Target: bacterial 8-oxo-dGTP diphosphatase.

Target sequence: MVKVIRVVGAVIEHQGRILACRRHPDKAEGGKWEFPGGKVEPGETPQQALSREISEELDIHDAKVRDLVTRATTQSGDKRIDLACYQVDVTTLPSSSTDHDSMKWCTREQLSTLNWARADLPTVEKLTTRAATHESYSDRSKDAQR

Starting antibody Fv, with heavy (HC) and light (LC) chains each numbered sequentially: VH: QVQLQQSDAELVKPGASVKISCKASGYTYKMVFMHWAKQKPEQGLEWIGYIVLLNGNTKYNEKFKGKATLTADKSSSTAYMQLNSLTSEDSAVYFCKRIPLDHWGQGTTLTVSS VL: DIQMTQSPASLSVSVGETVTITCRASENIYGELAWYQQKQGKSPQLLVYAHSNLMDGVPSRFSGSGSGTQYSLKINSLQSEDFGSYYCQHLYNPVETFGGGTRLEIK

A model of the two together, with the target as the first chain:
Amino acid sequence: MVKVIRVVGAVIEHQGRILACRRHPDKAEGGKWEFPGGKVEPGETPQQALSREISEELDIHDAKVRDLVTRATTQSGDKRIDLACYQVDVTTLPSSSTDHDSMKWCTREQLSTLNWARADLPTVEKLTTRAATHESYSDRSKDAQR
Amino acid sequence: QVQLQQSDAELVKPGASVKISCKASGYTYKMVFMHWAKQKPEQGLEWIGYIVLLNGNTKYNEKFKGKATLTADKSSSTAYMQLNSLTSEDSAVYFCKRIPLDHWGQGTTLTVSS
Amino acid sequence: DIQMTQSPASLSVSVGETVTITCRASENIYGELAWYQQKQGKSPQLLVYAHSNLMDGVPSRFSGSGSGTQYSLKINSLQSEDFGSYYCQHLYNPVETFGGGTRLEIK
């Protein structure tokens, strides 16, 4: 059985728009869109991993990881990807990313127009099948983060 | 190669304070979480809290608020834990550990003796 | 806070036996569980993360499993170097509590 790879992704929202990032062409699944993030390293909580990845990729060091949006396991080639996406608050908007060649701020309707990596699709579906609101999906107490 | 070097064992009297250090070297991550744990003789591990070396943010186990204070010196990559108002219940081995890629210091033995 | 109930507290077994240690969380931790081994006089070492992933260099006789609130560490064909204490720890939220521990003694 193929090992499951644990990954975290950030749903960063600003003025009703959500950040989508396009993978650099020479990475696995290059040219596809994803939520920024990365692998969970041994010993990290998902929230710690996400804070670290945002710091490394987007150069934002005070990001606040909020509620879990979606967690799902999908098949990607010969690997299984367990992706947990969290709502993330930032005080500074990212202007570049070390791992992405494009960034786009999308309305929820616009998310469906992008060519997403398979693992990110459950989160995209959740974000696009709910009524457009001025609020994130953080009103549930599933995340015990303080 | 990551190395965590903790300060030497301490023998102190009740009512005193002590400051234990944990110096990290060889890490490549920009954001490092330094955790602390307590282990009394013949007993299990208790999580005390962590400090983020990059920005100084902390999180504590409520049981240790007021007893432990976590600080860090970014320039020397050193985390500190101060323990106040010591009693014999504070006698233990204290470990630091680094996240990501779990790595533990060697432990610092604290003996509080009247 | 999420409480971790670990059992058994101690276990005396012979080399070659199979051992299972369990850990129950007071609420769903979504597989965010680690297992540590601590040999006497040493610092703990991470064995298993994300409930089932072995750290590099950990023998394949160790395996982790579980979901939801129920998790297990299994040691097949116990070896003499496996004695010591074992701890679970949840890594689900910022308050990362340990289980009470299991002392594994070789008969």

Every structure and binding effect below comes from computation, not measurement.

## Mutant 1: HC I99T

Predicted affinity rises with HC I99T. In CDR-H3, isoleucine rests against target loop residues G43 and E44. Threonine keeps only G43, and neighboring HC P100 also loses E44. The contacts do not explain the gain, though a smaller, polar side chain may better suit this acidic loop. This mutant becomes the baseline.

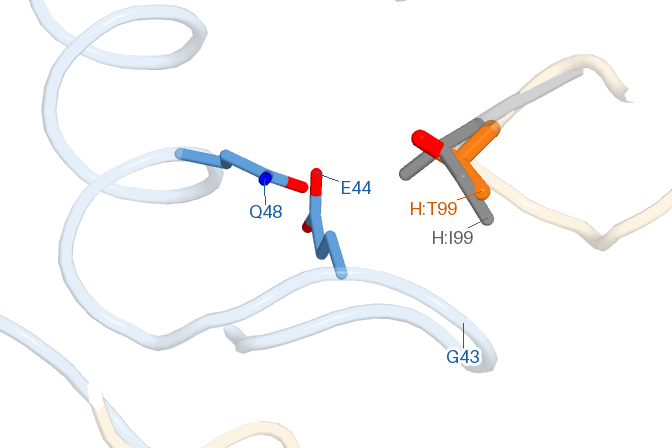
HC I99T near target G43, E44 and Q48, with the old side chain in gray, the new one in orange and target residues in blue. The close-ups each come from a single predicted structure, whose polar contacts are dashed; the description keeps to bonds found in a majority of the models.

## Mutant 2: LC Y30E + LC V95P

LC Y30E + LC V95P leaves predicted binding essentially unchanged. The CDR-L1 tyrosine only grazes target R71, whereas glutamate forms a salt bridge to it and a hydrogen bond through its own backbone. LC position 95, in CDR-L3, has no lasting contact either way, and HC P100 regains target E44. Despite the new charge pair, the baseline stays.

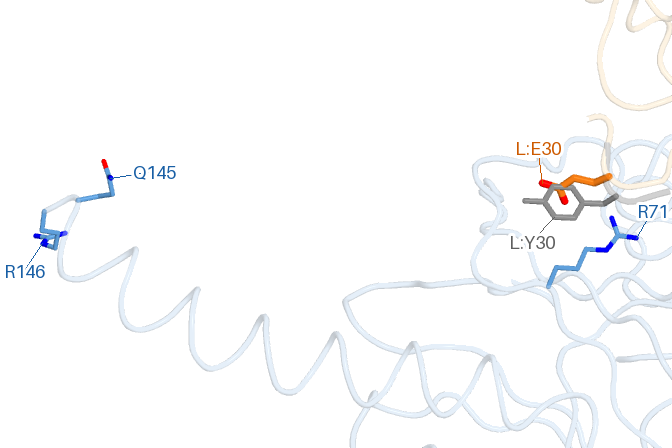
LC Y30E with target R71, Q145 and R146.

## Mutant 3: HC M31L

HC M31L scores below the baseline. The CDR-H1 methionine lies along target helix residues S51, R52 and S55. Leucine loses R52, perhaps because its branched side chain has less reach. A new hydrogen bond from HC T99 to target Q48 does not make up the difference, and methionine is retained.

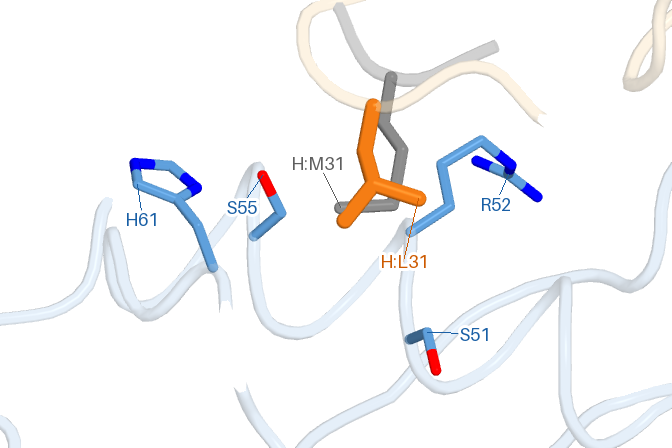
HC M31L beside target S51, R52, S55 and H61.

## Mutant 4: HC N55P

HC N55P is computed to be unfavorable. The CDR-H2 asparagine hydrogen-bonds to the backbone of target H61, while proline, lacking a polar side chain, merely leans on that residue. HC L54 also loses H61, although HC K30 picks up target E56 and HC P100 target E44. The missing bond or a stiffer loop could account for the drop. The mutation is discarded.

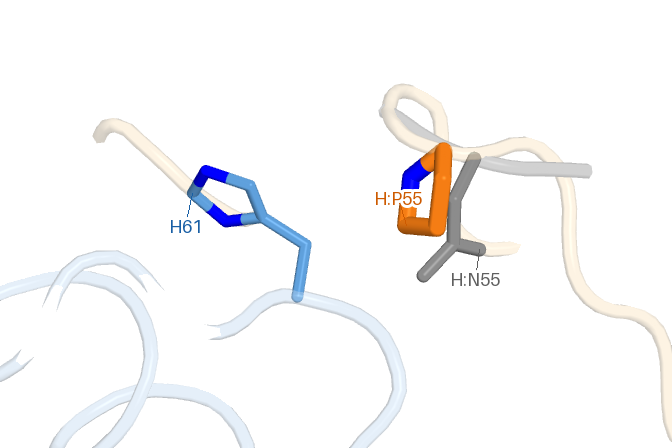
HC N55P next to target H61.

## Mutant 5: HC K30Y + LC Y30L

HC K30Y + LC Y30L comes out about level in the prediction. In CDR-H1, lysine forms a salt bridge with target D59 and touches H61. Tyrosine gives up the bridge, but contacts target S55 and H61 and hydrogen-bonds to the latter. The LC leucine replaces a faint contact with target R71 by a backbone hydrogen bond. Gains and losses may cancel, and neither mutation is kept.

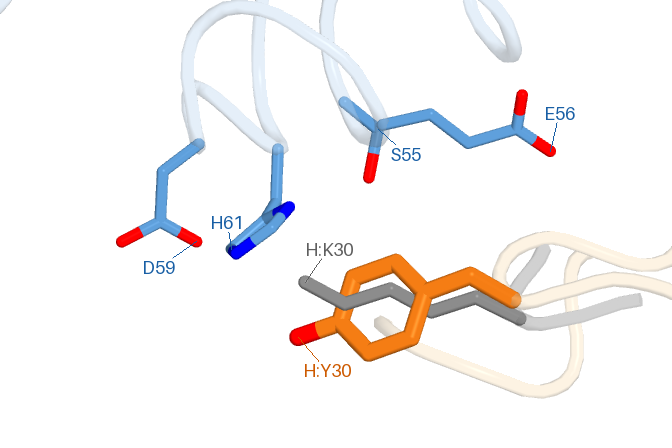
HC K30Y among target S55, E56, D59 and H61.

## Mutant 6: HC L101G + LC Y30E

With HC L101G + LC Y30E, predicted binding is improved. Glycine in CDR-H3 removes leucine's packing against target P42 but preserves the hydrogen bond between their backbones. The LC glutamate again turns a marginal contact with target R71 into a salt bridge. Elsewhere, HC M31 gains target H61 and HC P100 regains target E44.

Glycine may let the loop settle more comfortably while glutamate supplies a complementary charge, but neither mutation is tested alone. Both enter the baseline, joining HC I99T.

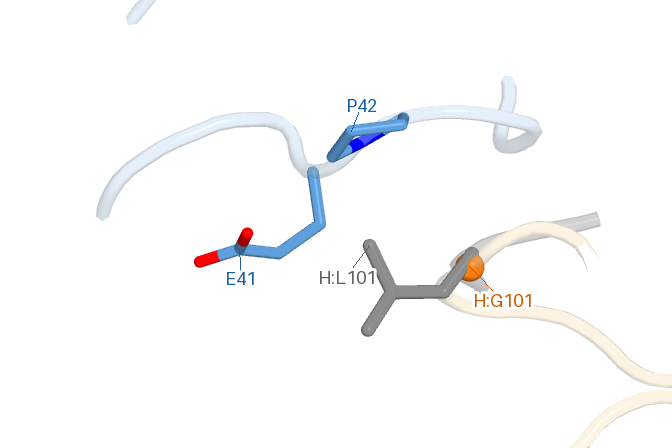
HC L101G by target E41 and P42.

## Mutant 7: HC M31L

On the updated baseline, predicted affinity falls with HC M31L. Methionine now spans target S51, R52, S55 and H61, and leucine holds only S55. Both are hydrophobic, so shape and flexibility are the likelier difference. Methionine stays.

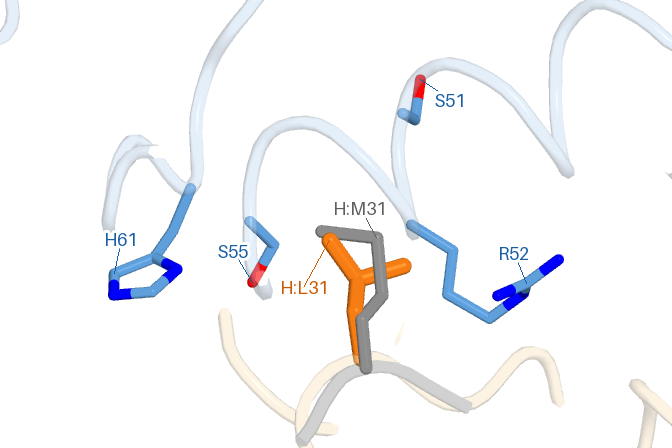
HC M31L facing target S51, R52, S55 and H61.

## Mutant 8: LC P94D

LC P94D scores on a par with the baseline. The CDR-L3 proline has no stable contact, whereas aspartate hydrogen-bonds to target T45 and Q48 and sits against Q47. However, the salt bridge from LC E30 to target R71 disappears, as does the packing of LC L91 on target G43 and of LC E96 on target T45. The local gain seems to be paid for elsewhere, and the mutation is not adopted.

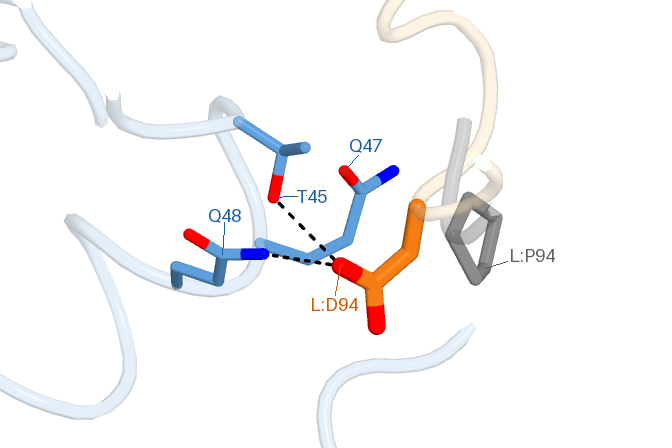
LC P94D with target T45, Q47 and Q48.

## Mutant 9: HC V52I

HC V52I is computed to be neutral. Neither side chain at this CDR-H2 position engages the target consistently, so the extra carbon presumably finds nothing useful to touch. The baseline stands.

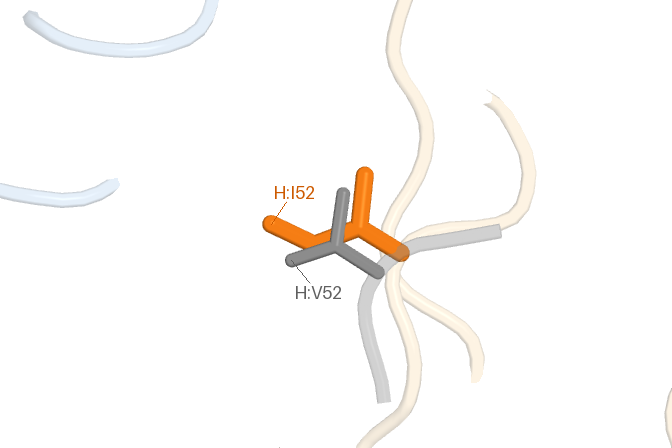
HC V52I, with no target residue near enough to show.

## Mutant 10: HC M31L + LC P94D

HC M31L + LC P94D comes out behind in the prediction. Leucine keeps target S51 and S55 but lets go of R52 and H61. Unlike proline, the aspartate hydrogen-bonds to target T45 and Q48, and meets Q47 through packing and a backbone hydrogen bond. HC Y29 gains target E56, while LC L91 loses target G43. The single mutants point to leucine as the probable liability. Both mutations are dropped.

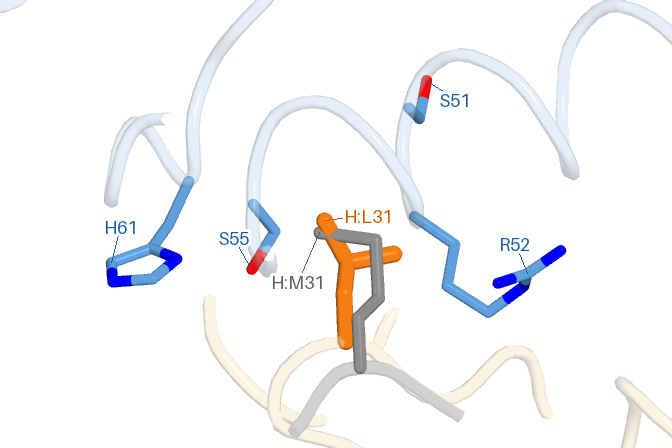
HC M31L alongside target S51, R52, S55 and H61.

## Mutant 11: LC V95P

Predicted affinity holds steady with LC V95P alone. Neither valine nor proline makes a persistent target contact, and CDR-L3 appears to tolerate the more constrained backbone. Valine remains.

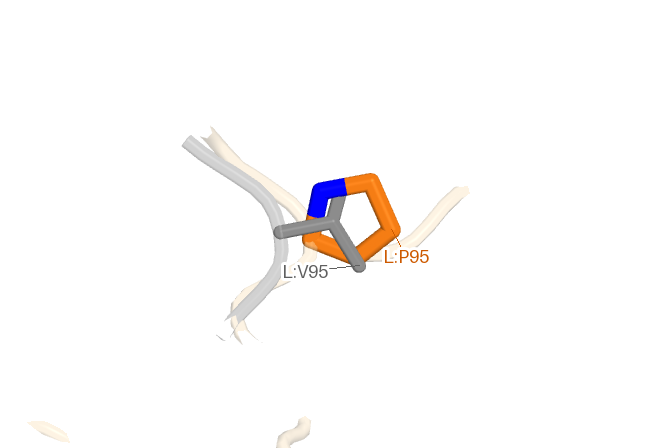
LC V95P, with no target residue close enough to draw.

## Mutant 12: LC S52N

After LC S52N, predicted binding is about the same. This swaps one polar CDR-L2 residue for another, and neither finds a regular partner on the target. The mutation is not carried forward.

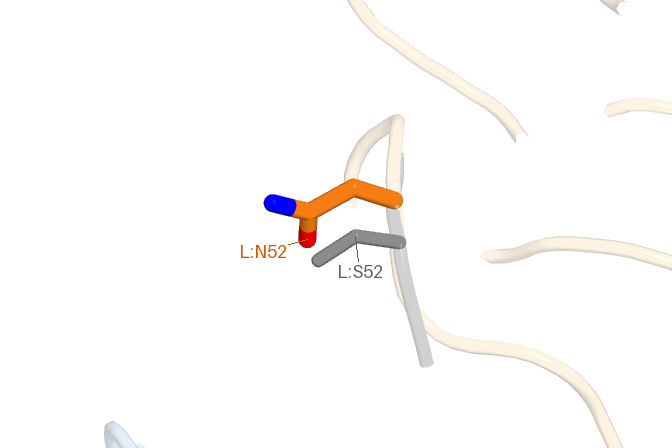
LC S52N, with no target residue in range.

## Mutant 13: HC M31L + HC V52I

Predicted binding is reduced by HC M31L + HC V52I. This time leucine retains target R52 and S55 and loses S51 and H61. HC position 52 still has no lasting contact, and its mutation alone is neutral, which again implicates leucine. The contacts lost vary among the leucine mutants, suggesting that overall coverage matters more than any one partner. The baseline is kept.

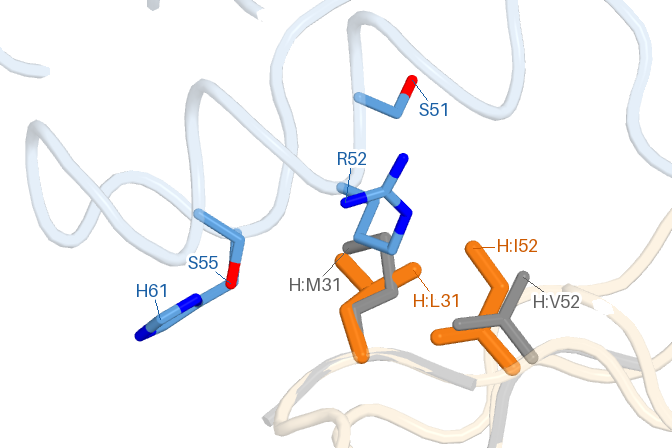
HC M31L + HC V52I with target S51, R52, S55 and H61.

## Mutant 14: HC F33I

Predicted affinity falls sharply with HC F33I. Both CDR-H1 side chains press against Q48 in the target helix, so the contacts alone do not explain the large loss. A flat aromatic ring may cover the glutamine, or support the surrounding binder loops, better than a branched chain can. Phenylalanine stays.

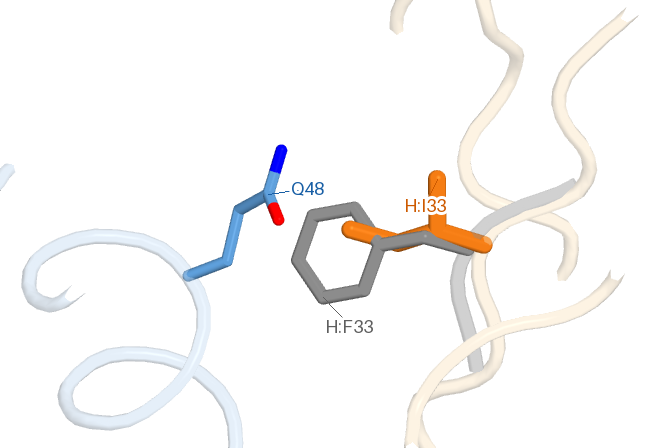
HC F33I beside target Q48.

## Mutant 15: LC E96T

LC E96T roughly ties with the baseline in the prediction. The CDR-L3 glutamate contacts target T45 and hydrogen-bonds to Q48, while the shorter threonine just brushes T45. New packing of LC E30 against target R71 and LC P94 against target Q47 may compensate, or the hydrogen bond may contribute little. Glutamate is retained.

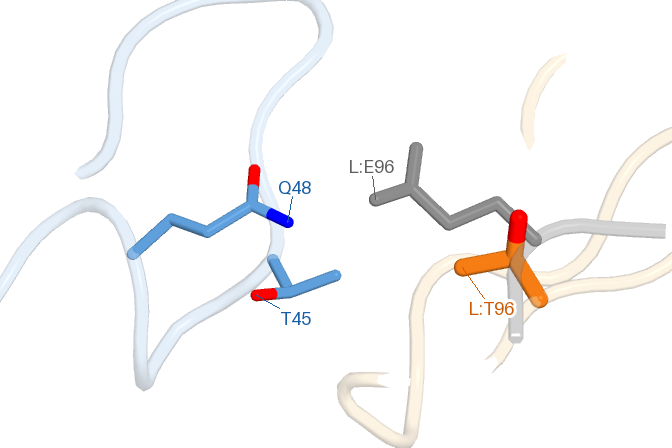
LC E96T near target T45 and Q48.

## Mutant 16: LC Y49F

LC Y49F makes no appreciable difference to predicted binding. Either ring at this framework position lies against target P42, so the hydroxyl appears dispensable. The baseline is unchanged.

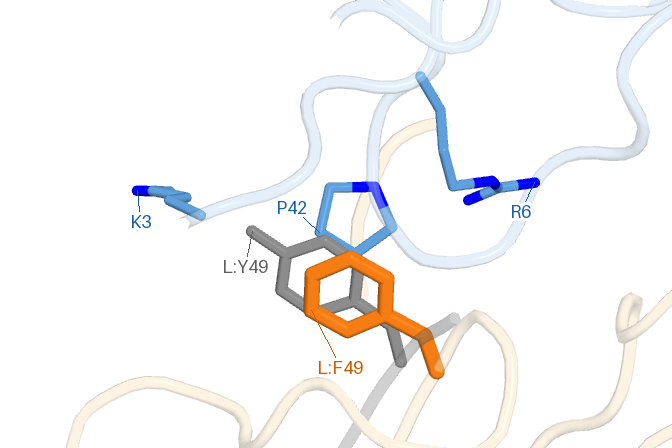
LC Y49F with target K3, R6 and P42.

## Final design

The best design is mutant 6, carrying HC I99T + HC L101G + LC Y30E. Its predicted affinity is far above that of the starting Fv.

Final sequence: VH: QVQLQQSDAELVKPGASVKISCKASGYTYKMVFMHWAKQKPEQGLEWIGYIVLLNGNTKYNEKFKGKATLTADKSSSTAYMQLNSLTSEDSAVYFCKRTPGDHWGQGTTLTVSS VL: DIQMTQSPASLSVSVGETVTITCRASENIEGELAWYQQKQGKSPQLLVYAHSNLMDGVPSRFSGSGSGTQYSLKINSLQSEDFGSYYCQHLYNPVETFGGGTRLEIK

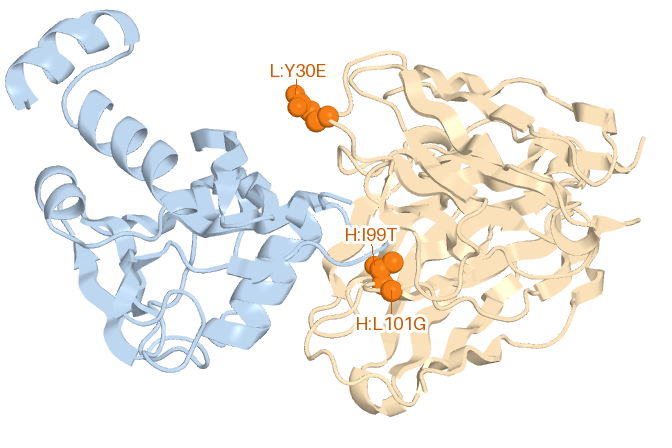
The whole final complex, with the target in pale blue, the binder in pale orange and side chains that differ from the start as orange spheres.

## What the predictions favor

Along the target helix, the predictions favor an aromatic ring at HC 33 against target Q48, and a long, flexible methionine at HC 31 reaching target S51, R52, S55 and nearby H61. At HC 55 they prefer asparagine, which hydrogen-bonds to the target H61 backbone. HC K30 pairs with target D59, although tyrosine is tolerated in a double mutant.

Against the target loop from E41 to E44, small CDR-H3 residues do well: threonine at HC 99 and glycine at HC 101, flanking HC P100. The support for glycine comes only in combination with an acidic LC 30 facing target R71. The modelled interface also retains a salt bridge from LC E32 to target R6, which no mutant tests, and accepts either tyrosine or phenylalanine at LC 49 against target P42.

The mutations to avoid are HC F33I above all, then HC M31L and HC N55P. Swaps at positions that stay out of contact bring no predicted gain, and neither do extra CDR-L3 hydrogen bonds that come at the expense of other contacts.